# Redesigning a nanobody against a Flavobacterium GLPGLI family protein

## The starting design

The starting design is a nanobody (VHH) that meets its target, a GLPGLI family protein from Flavobacterium, with all three CDR loops. The structures here are modeled, so every effect on binding is a prediction, not a measurement.

Target, possibly one domain of the protein: MKKIFNILIVLMLFFYEKGYSQQLVQNINEIHRLKDYEGLFVNKPLKDLLKEIKPQIKTVIGFNDYPGFFNFRFTTLEQQRLRQGSVQDRVSLYVTIKEQFNWNWEERPKGKEVIWTNEDVVKYGNLTVVKIEVVTKK

Starting nanobody: QVQLVESGGGLVQAGDSLRLSCAASGRLFGIDYLGWFRQAPGKERERVASIELATRDTDYADSVKGRFTISRDNAKRTLYLQMNTLKPEDTAVYYCAAADLDEWSYWGQGTQVTVSS

In silico complex, binder last:
């Protein structure tokens, strides 16, 4: 029961902030809040999780593992290869998905293969979140 | 988290071909690169070939360009190294490896390739 009470407290705080047009994650150093409050997102659509992230997602890779998952990052591929950007910006958000989905490099829009698009929201946004992990780099 | 197991090594003659396989088990969570390394007796381990998972871009050591090809079968979770026109200088223990953006942290136990003249 203590866990359910804490979830209710978090929901009340969440709705309070929503009344002031705030998302759960306002900047990249708060990405860990998605893991901390994982219960708000598990068994719910991926798009609902992503709506809580104010910083722009700059890369996305889908993995056809079993179960499949997405890796969301807040730096460009060039920045990642050159290890540019602040250490705080070099974070990966991994979201494990319940349903089997297809992510195929050859079917991605040319020049936007790793860009999260409106078409991706239609295609993947209703997939069910199972697990959230946050990985930070030094 | 990820476990890598190489296979396909052996003794061959110069000019022969071999295909190495690396079975990956567990999650590729946190992995940005897969690759093949080799270490000959008395030498430092060197990268032979690598593939970036996000872009599928490949990279090769100069000594193997045109002869070796790295590839991946996502459905089978298997990394391959096709080695053509083998030379005695290719004799080494070959390792499958996985890396995040910072370092190569996951290694197989290696498979011996011996090329006789």
């Amino acid at each position: 029961m203590k866990k359910i009470f804490n979830i209710l407290i978090v929901l009340m705080l969440f709705f309070y902030e929503k009344g002031y047009s705030q998302q759960l994650v306002q900047n990249i150093n708060e990405i860990h809040r998605l893991k901390d409050y994982e219960g708000l997102f598990v068994n719910k659509p991926l798009k609902d999780l992503l709506k809580e992230i104010k910083p722009q997602i700059k890369t996305v890779i889908g993995f056809n593992d079993y179960p499949g998952f997405f890796n969301f990052r807040f730096t460009t591929l060039e920045q990642q290869r050159l290890r540019q950007g602040s250490v705080q910006d070099r974070v990966s958000l991994y979201v494990t998905i319940k349903e089997q989905f297809n992510w195929n490099w050859e079917e991605r829009p040319k020049g936007k293969e790793v860009i999260w698009t409106n078409e991706d929201v239609v295609k993947y946004g209703n997939l069910t979140v199972v697990k959230i992990e946050v990985v930070t780099k030094k | 988290q990820v476990q890598l197991v190489e296979s396909g090594g052996g003794l061959v003659q110069a000019g022969d071909s071999l295909r190495l396989s690396c079975a990956a088990s567990g999650r590729l969570f946190g992995i940005d690169y897969l690759g093949w390394f080799r270490q000959a007796p008395g030498k430092e381990r060197e990268r032979v070939a690598s593939i970036e998972l996000a872009t599928r871009d490949t990279d090769y050591a100069d000594s193997v360009k045109g002869r070796f090809t790295i590839s991946r079968d996502n459905a089978k979770r298997t990394l391959y190294l096709q080695m053509n026109t083998l030379k005695p200088e290719d004799t080494a223990v070959y390792y499958c490896a996985a890396a995040d953006l910072d370092e190569w942290s996951y290694w197989g136990q290696g498979t011996q390739v011996t090329v006789s003249s």

Numbering runs sequentially along each chain, without an antibody scheme. In CDR1, F29 rests against target Y94 and E133, the G30 backbone hydrogen-bonds to the same tyrosine, and D32 forms a salt bridge with target R73. In CDR2, E52, T55 and D57 converge on target R81, A54 touches target I61, and T55 and R56 lie against target W105.

In CDR3, D100 pairs with target K137, while L101 and D102 engage the target around Q80 and R83. The binder's framework adds a salt bridge from R77 to target D65.

## Variant 1: T55L+R56G

Both swaps fall in CDR2, beside target W105. Binder T55 also hydrogen-bonds to target R81, and R56 pairs with target E106. The variant scores above the starting design and becomes the incumbent, the design on which further swaps are made.

L55 settles against target L77, W105 and E113, and binder A54 now reaches L77 too, while G56 only grazes W105. Covering this largely nonpolar patch probably repays the lost polar bonds, though neither swap can be credited separately.

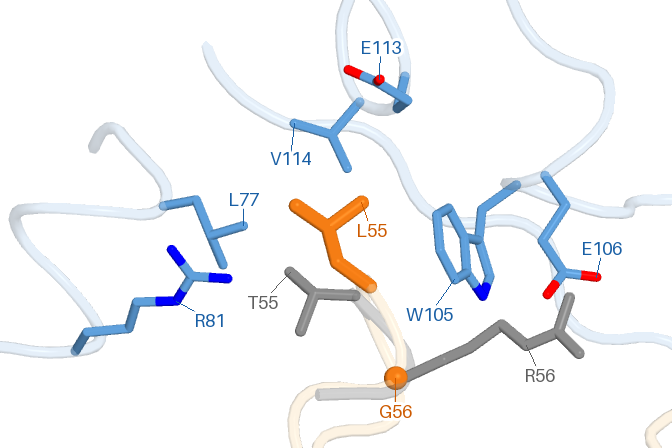
T55L+R56G near target L77, R81, W105, E106 and E113, with old side chains in gray, new ones in orange and target residues in blue. Each close-up shows one of several predicted models, with close polar atoms joined by dashes; the text follows the consensus of the predictions, so the two can differ.

## Variant 2: L53D+L55Q

Two CDR2 leucines turn polar: L53, which lies on target F63, and L55, which covers target L77, W105 and E113. Predicted binding is sharply reduced, and the incumbent stays.

The variant cannot be placed reliably, so its contacts are unknown. Burying aspartate or glutamine on a nonpolar surface costs them their bonds to water, which may explain the drop.

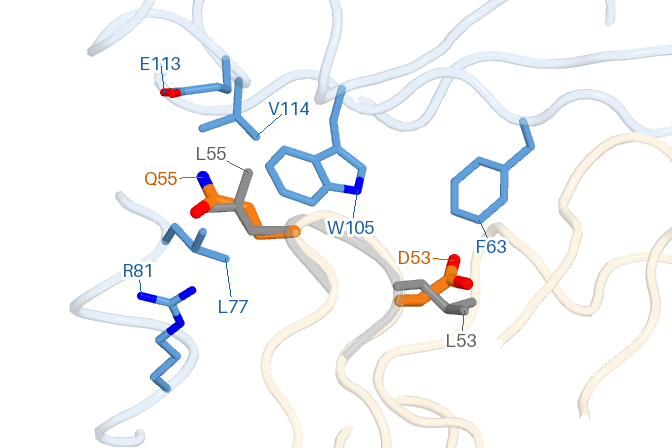
L53D+L55Q laid onto the earlier design's pose, with target F63, L77, W105 and E113.

## Variant 3: D100E

In CDR3, D100 forms a salt bridge with target K137, and glutamate offers the same charge one methylene farther out. This variant scores far below the incumbent.

E100 loses the bridge and merely brushes target V135. Binder L101 leaves target Q80 and R83 for K137, while D102 comes to rest on R83. Side-chain length seems to matter to how this loop is seated.

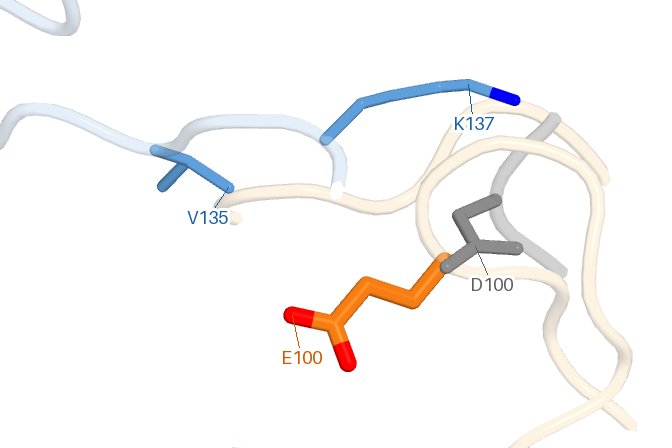
D100E with target V135 and K137.

## Variant 4: R27Y+G30Y

Tyrosines replace two CDR1 residues: R27, which hydrogen-bonds to target T96, and G30, whose backbone bonds to target Y94. The result is expected to be a much weaker binder than the incumbent.

Y30 lies across target Y94, E133 and V135, but Y27 hardly reaches target T96 and K131. The nanobody shifts, and CDR3 gives up its backbone bonds to target R83 while picking up target R73 and R90. Making room for a ring at position 30 may displace contacts well beyond CDR1.

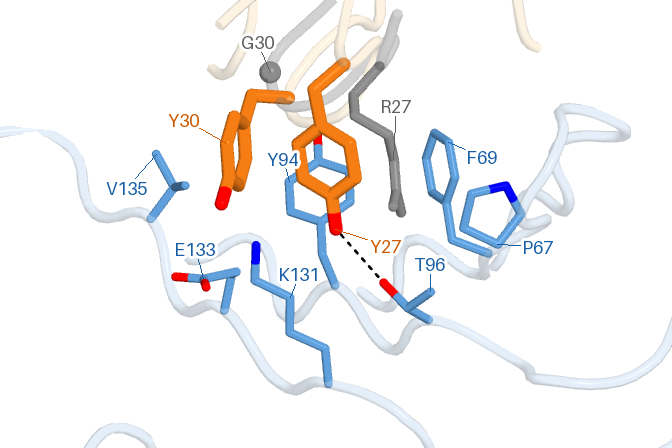
R27Y+G30Y with target Y94, T96, K131, E133 and V135.

## Variant 5: I31R

Arginine replaces CDR1 residue I31, which has only glancing contact with target F63 and Y94. Predicted binding is greatly reduced, so isoleucine stays.

R31 leans on target Y94 and makes a salt bridge with target E133, as binder R27 now does too. But the pose moves, R27 approaches the like charge of target K131, and binder F29 comes away from target F69, Y94 and E133. The new ion pairs apparently do not make up for that packing.

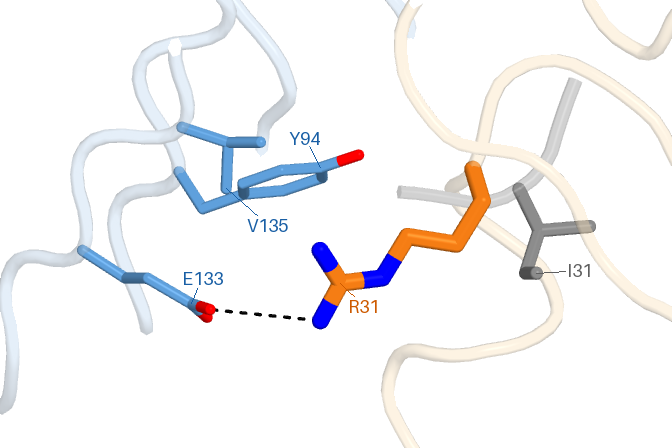
I31R with target Y94, E133 and V135.

## Variant 6: L101D

CDR3 residue L101, here swapped for aspartate, sits against target Q80 and bonds through its backbone to target R83. The variant scores far below the incumbent.

D101 only skims target T136. Binder D32 and D102 gain salt bridges, but R27 loses target T96, L55 loses target W105, and D102 loses its backbone bond to target R83. With all three loops affected, the leucine may help seat the whole binder.

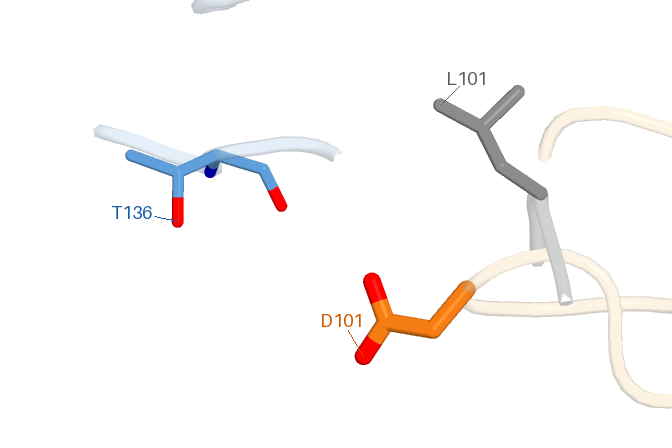
L101D near target T136, with the old binder laid onto the new pose.

## Variant 7: D57G+D100S

These swaps replace two acids, D57 in CDR2 and D100 in CDR3, which pair with target R81 and K137 respectively. The variant is expected to be a weaker binder, and the incumbent stands.

Neither new residue keeps a lasting contact, and binder L101 and D102 lose their backbone bonds to target R83. Poorer charge pairing is the likely cause. The drop is smaller than for D100E, hinting that extra length at position 100 can cost more than a missing charge.

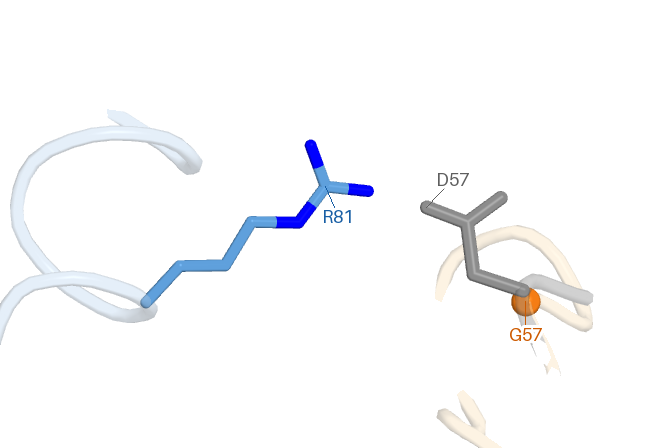
D57G with target R81.

## Variant 8: G30R+D32A

In CDR1, G30 makes the backbone bond to target Y94, and D32 pairs with target R73. With arginine and alanine in their places, the design scores far below the incumbent.

No dependable pose emerges. Plausibly, removing an acid and adding a bulky cation suits the surface around target R73 poorly, but the two effects cannot be separated.

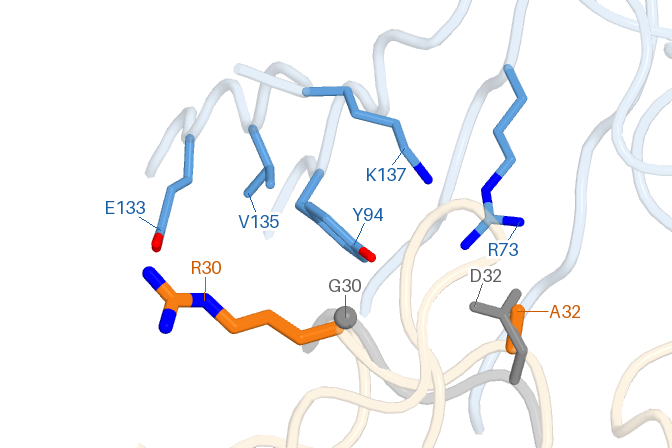
G30R+D32A with target R73, Y94, E133 and K137.

## Variant 9: A54I+D100Q

A54 in CDR2 fits against target I61 and L77, and D100 in CDR3 bridges to target K137. Both side chains grow, and the acid becomes an amide. Predicted binding is strongly reduced, and neither swap is kept.

The placement is too uncertain to read contacts from. Branched isoleucine may crowd the alanine's site, and glutamine shares the extra length of glutamate in variant 3.

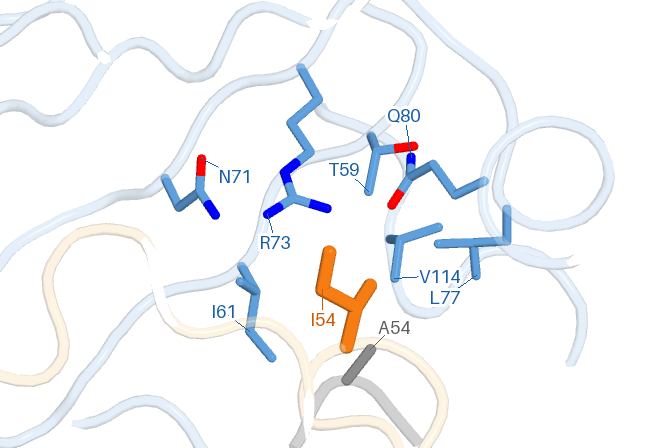
A54I with target I61, R73, L77 and Q80.

## Variant 10: G26H+L55W

Histidine replaces G26, a CDR1 residue with no persistent target contact, and tryptophan replaces L55 on target L77, W105 and E113. Against the incumbent, this is expected to be a far weaker binder.

The complex has no well-defined arrangement. Tryptophan could be too bulky for the patch, or CDR1 could depend on the backbone freedom of glycine.

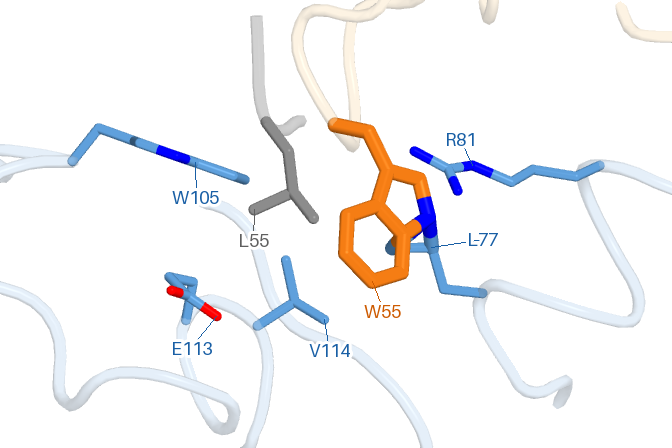
L55W with target L77, R81, W105, E113 and V114.

## Variant 11: R27I+G30I

Isoleucines go into CDR1 in place of R27 and G30, the hydrogen-bond partners of target T96 and Y94. The pair scores far below the incumbent.

There is no trustworthy pose to inspect. Isoleucine cannot make a side-chain hydrogen bond, and it restricts the backbone much more than glycine does. Position 30 may have little room, although each swap there has come with a second change.

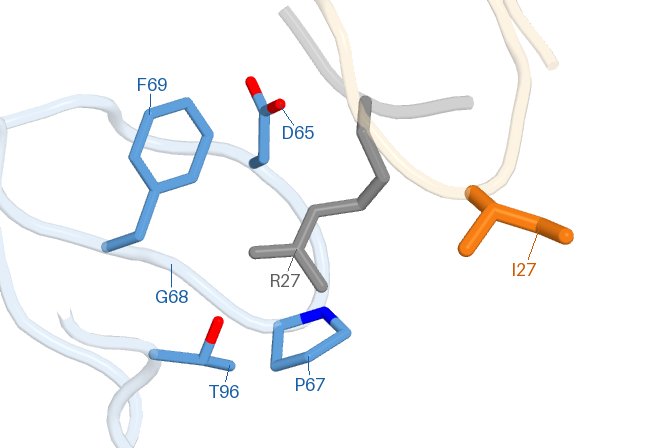
R27I laid onto the earlier design's pose, with target D65, P67, F69 and T96.

## Variant 12: L55K

A single swap puts lysine where binder L55 meets target L77, W105 and E113. Predicted binding is heavily reduced, and the incumbent remains.

K55 still lies along target L77 and W105, but its positive charge ends up close to target R81. Binder R27 also loses its bond to target T96. Repulsion from the arginine is the likeliest reason, and it argues for an uncharged side chain here.

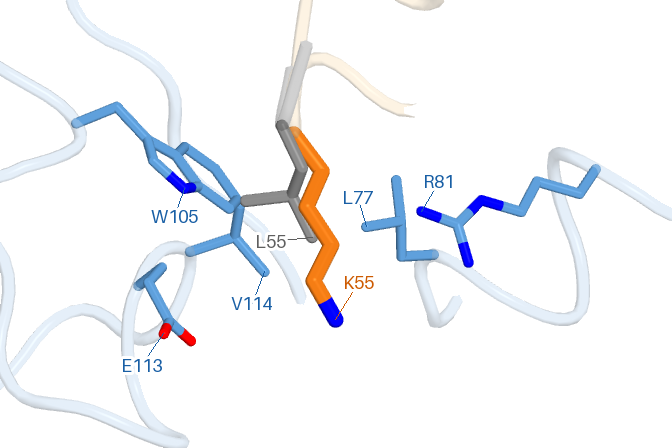
L55K with target L77, R81, W105 and E113.

## Variant 13: G26H+L55F

G26, which makes no stable contact, again becomes histidine, while phenylalanine takes the place of L55 against target L77, W105 and E113. The combination scores far below the incumbent.

F55 touches target L77, R81, W105 and V114, and binder R27 gains target P67, but A54 loses target L77. H26 finds no steady partner. A rigid ring may pry its neighbor off the surface, though the contacts hardly explain so large a drop, and G26H may share the blame.

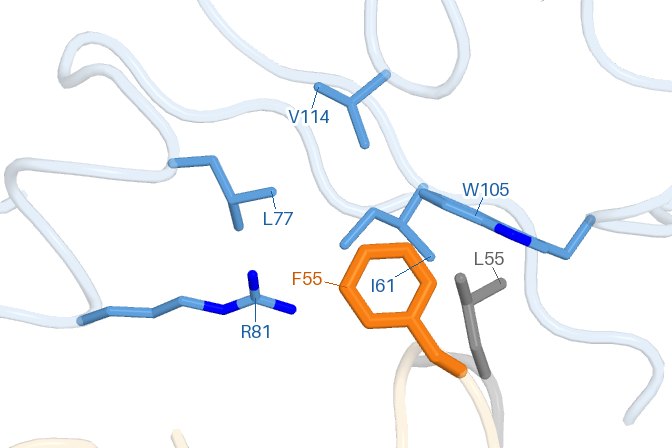
L55F with target I61, L77, R81, W105 and V114, the old binder laid onto the new pose.

## Variant 14: D57E+L101K

D57 in CDR2 pairs with target R81, and L101 in CDR3 contacts target Q80 and R83. The first is lengthened and the second made cationic. A much weaker binder is expected, so the incumbent is retained.

The modeled position is unreliable. Lysine may be repelled by this arginine-rich part of the target, and since aspartate also fares badly at position 101, the loss of leucine itself may matter. The role of D57E is unresolved.

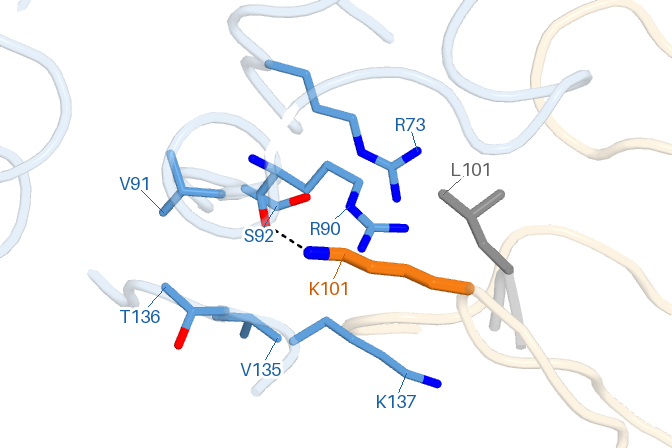
L101K with target R73, R90, V135 and K137.

## Variant 15: F29M

Methionine replaces the CDR1 ring F29, which rests on target F69, Y94 and E133. Predicted binding is improved, and the new incumbent carries F29M+T55L+R56G.

M29 touches the same target residues, so the contacts alone do not account for the gain. A flexible nonpolar chain may fit between the target's aromatic rings more easily than phenylalanine does.

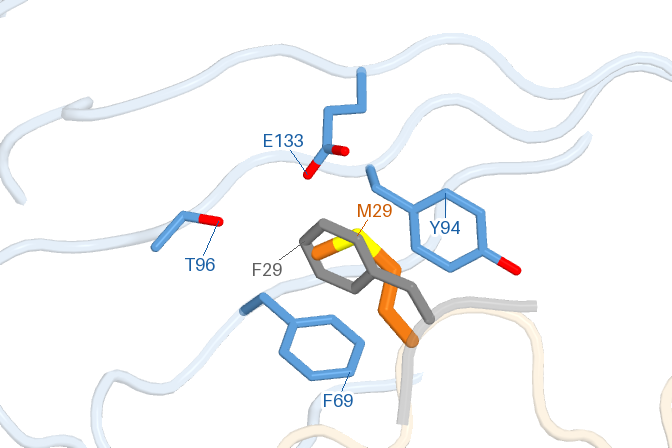
F29M with target F69, Y94, T96 and E133.

## Variant 16: L28S+L55M

L28 in CDR1 lies on target F63 and bonds through its backbone to target D65. In this incumbent, L55 covers target L77, W105, E113 and V114. With serine and methionine in these places, the variant scores above the incumbent and replaces it.

S28 keeps both of leucine's contacts, reaches target F69 and adds a hydrogen bond to D65. M55 holds the same patch as before, and binder D102 gains a salt bridge with target R83. The serine hydroxyl is a plausible contributor, but neither swap is tested alone.

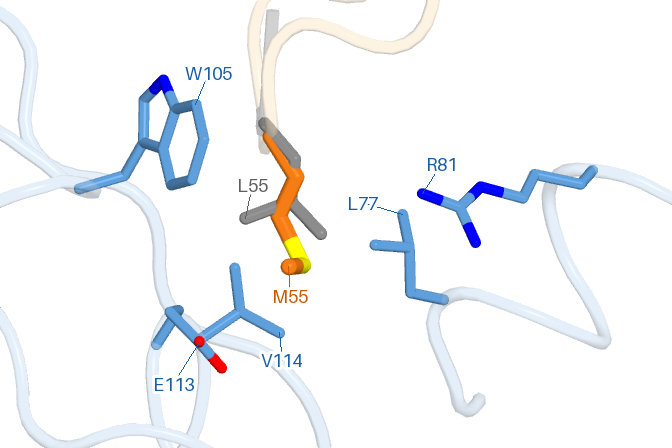
L55M with target L77, W105, E113 and V114.

## Variant 17: S28V+M55Y

Valine replaces S28, which engages target F63, D65 and F69, and tyrosine replaces M55 on target L77, W105, E113 and V114. Predicted binding is steeply reduced, and both swaps are dropped.

V28 has no consistent contact, and Y55 keeps only target L77. The binder moves: M29 trades target Y94 and E133 for F63, and A54 leaves target I61. Losing the hydroxyl, adding a ring at position 55, or both may unseat the loops.

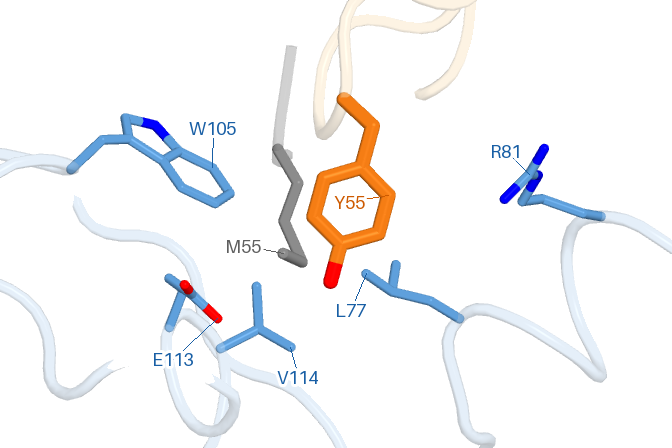
M55Y with target L77, R81, W105, E113 and V114.

## The final design

The best design is variant 16, which differs from the start by L28S+F29M+T55M+R56G. It scores far above the starting nanobody, and its interface is predicted with confidence.

Final nanobody: QVQLVESGGGLVQAGDSLRLSCAASGRSMGIDYLGWFRQAPGKERERVASIELAMGDTDYADSVKGRFTISRDNAKRTLYLQMNTLKPEDTAVYYCAAADLDEWSYWGQGTQVTVSS

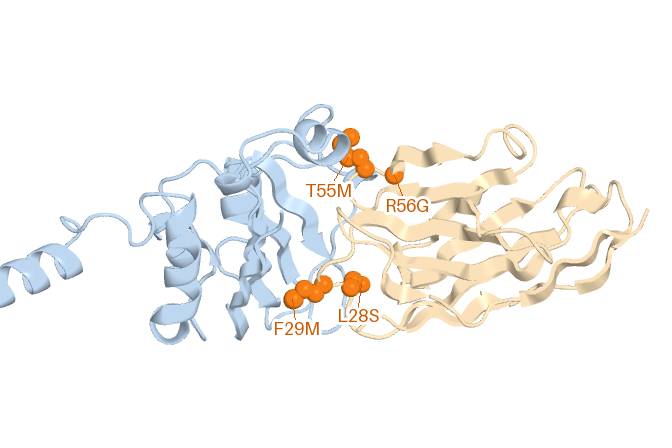
The whole final complex, with the target in pale blue, the binder in pale orange and the side chains that differ from the start as orange spheres.

## What this target wants from a binder

The predictions favor flexible, nonpolar side chains on two patches: methionine at binder position 29, against target F69 and Y94, and methionine or leucine at 55, against target L77 and W105. Small residues flank them in the best design: S28 bonded to target D65, G30 bonded to target Y94, A54 on target I61 and L77, and G56. The evidence for these small residues comes only from paired swaps.

Around the patches, the predictions favor acids facing the target's basic residues: binder D32 with target R73, E52 and D57 with R81, D100 with K137, and D102 with R83. Single swaps support keeping the short aspartate at 100, leucine at 101 and isoleucine at 31.

They disfavor positive charge at binder positions 31 and 55, an acid at 101 and a longer side chain at 100. Less certainly, they also disfavor aromatic rings at 55, lysine at 101, an acid at 53 and bulk at 26, 30 or 54. A new local contact is not expected to help when it pulls the other loops off their partners.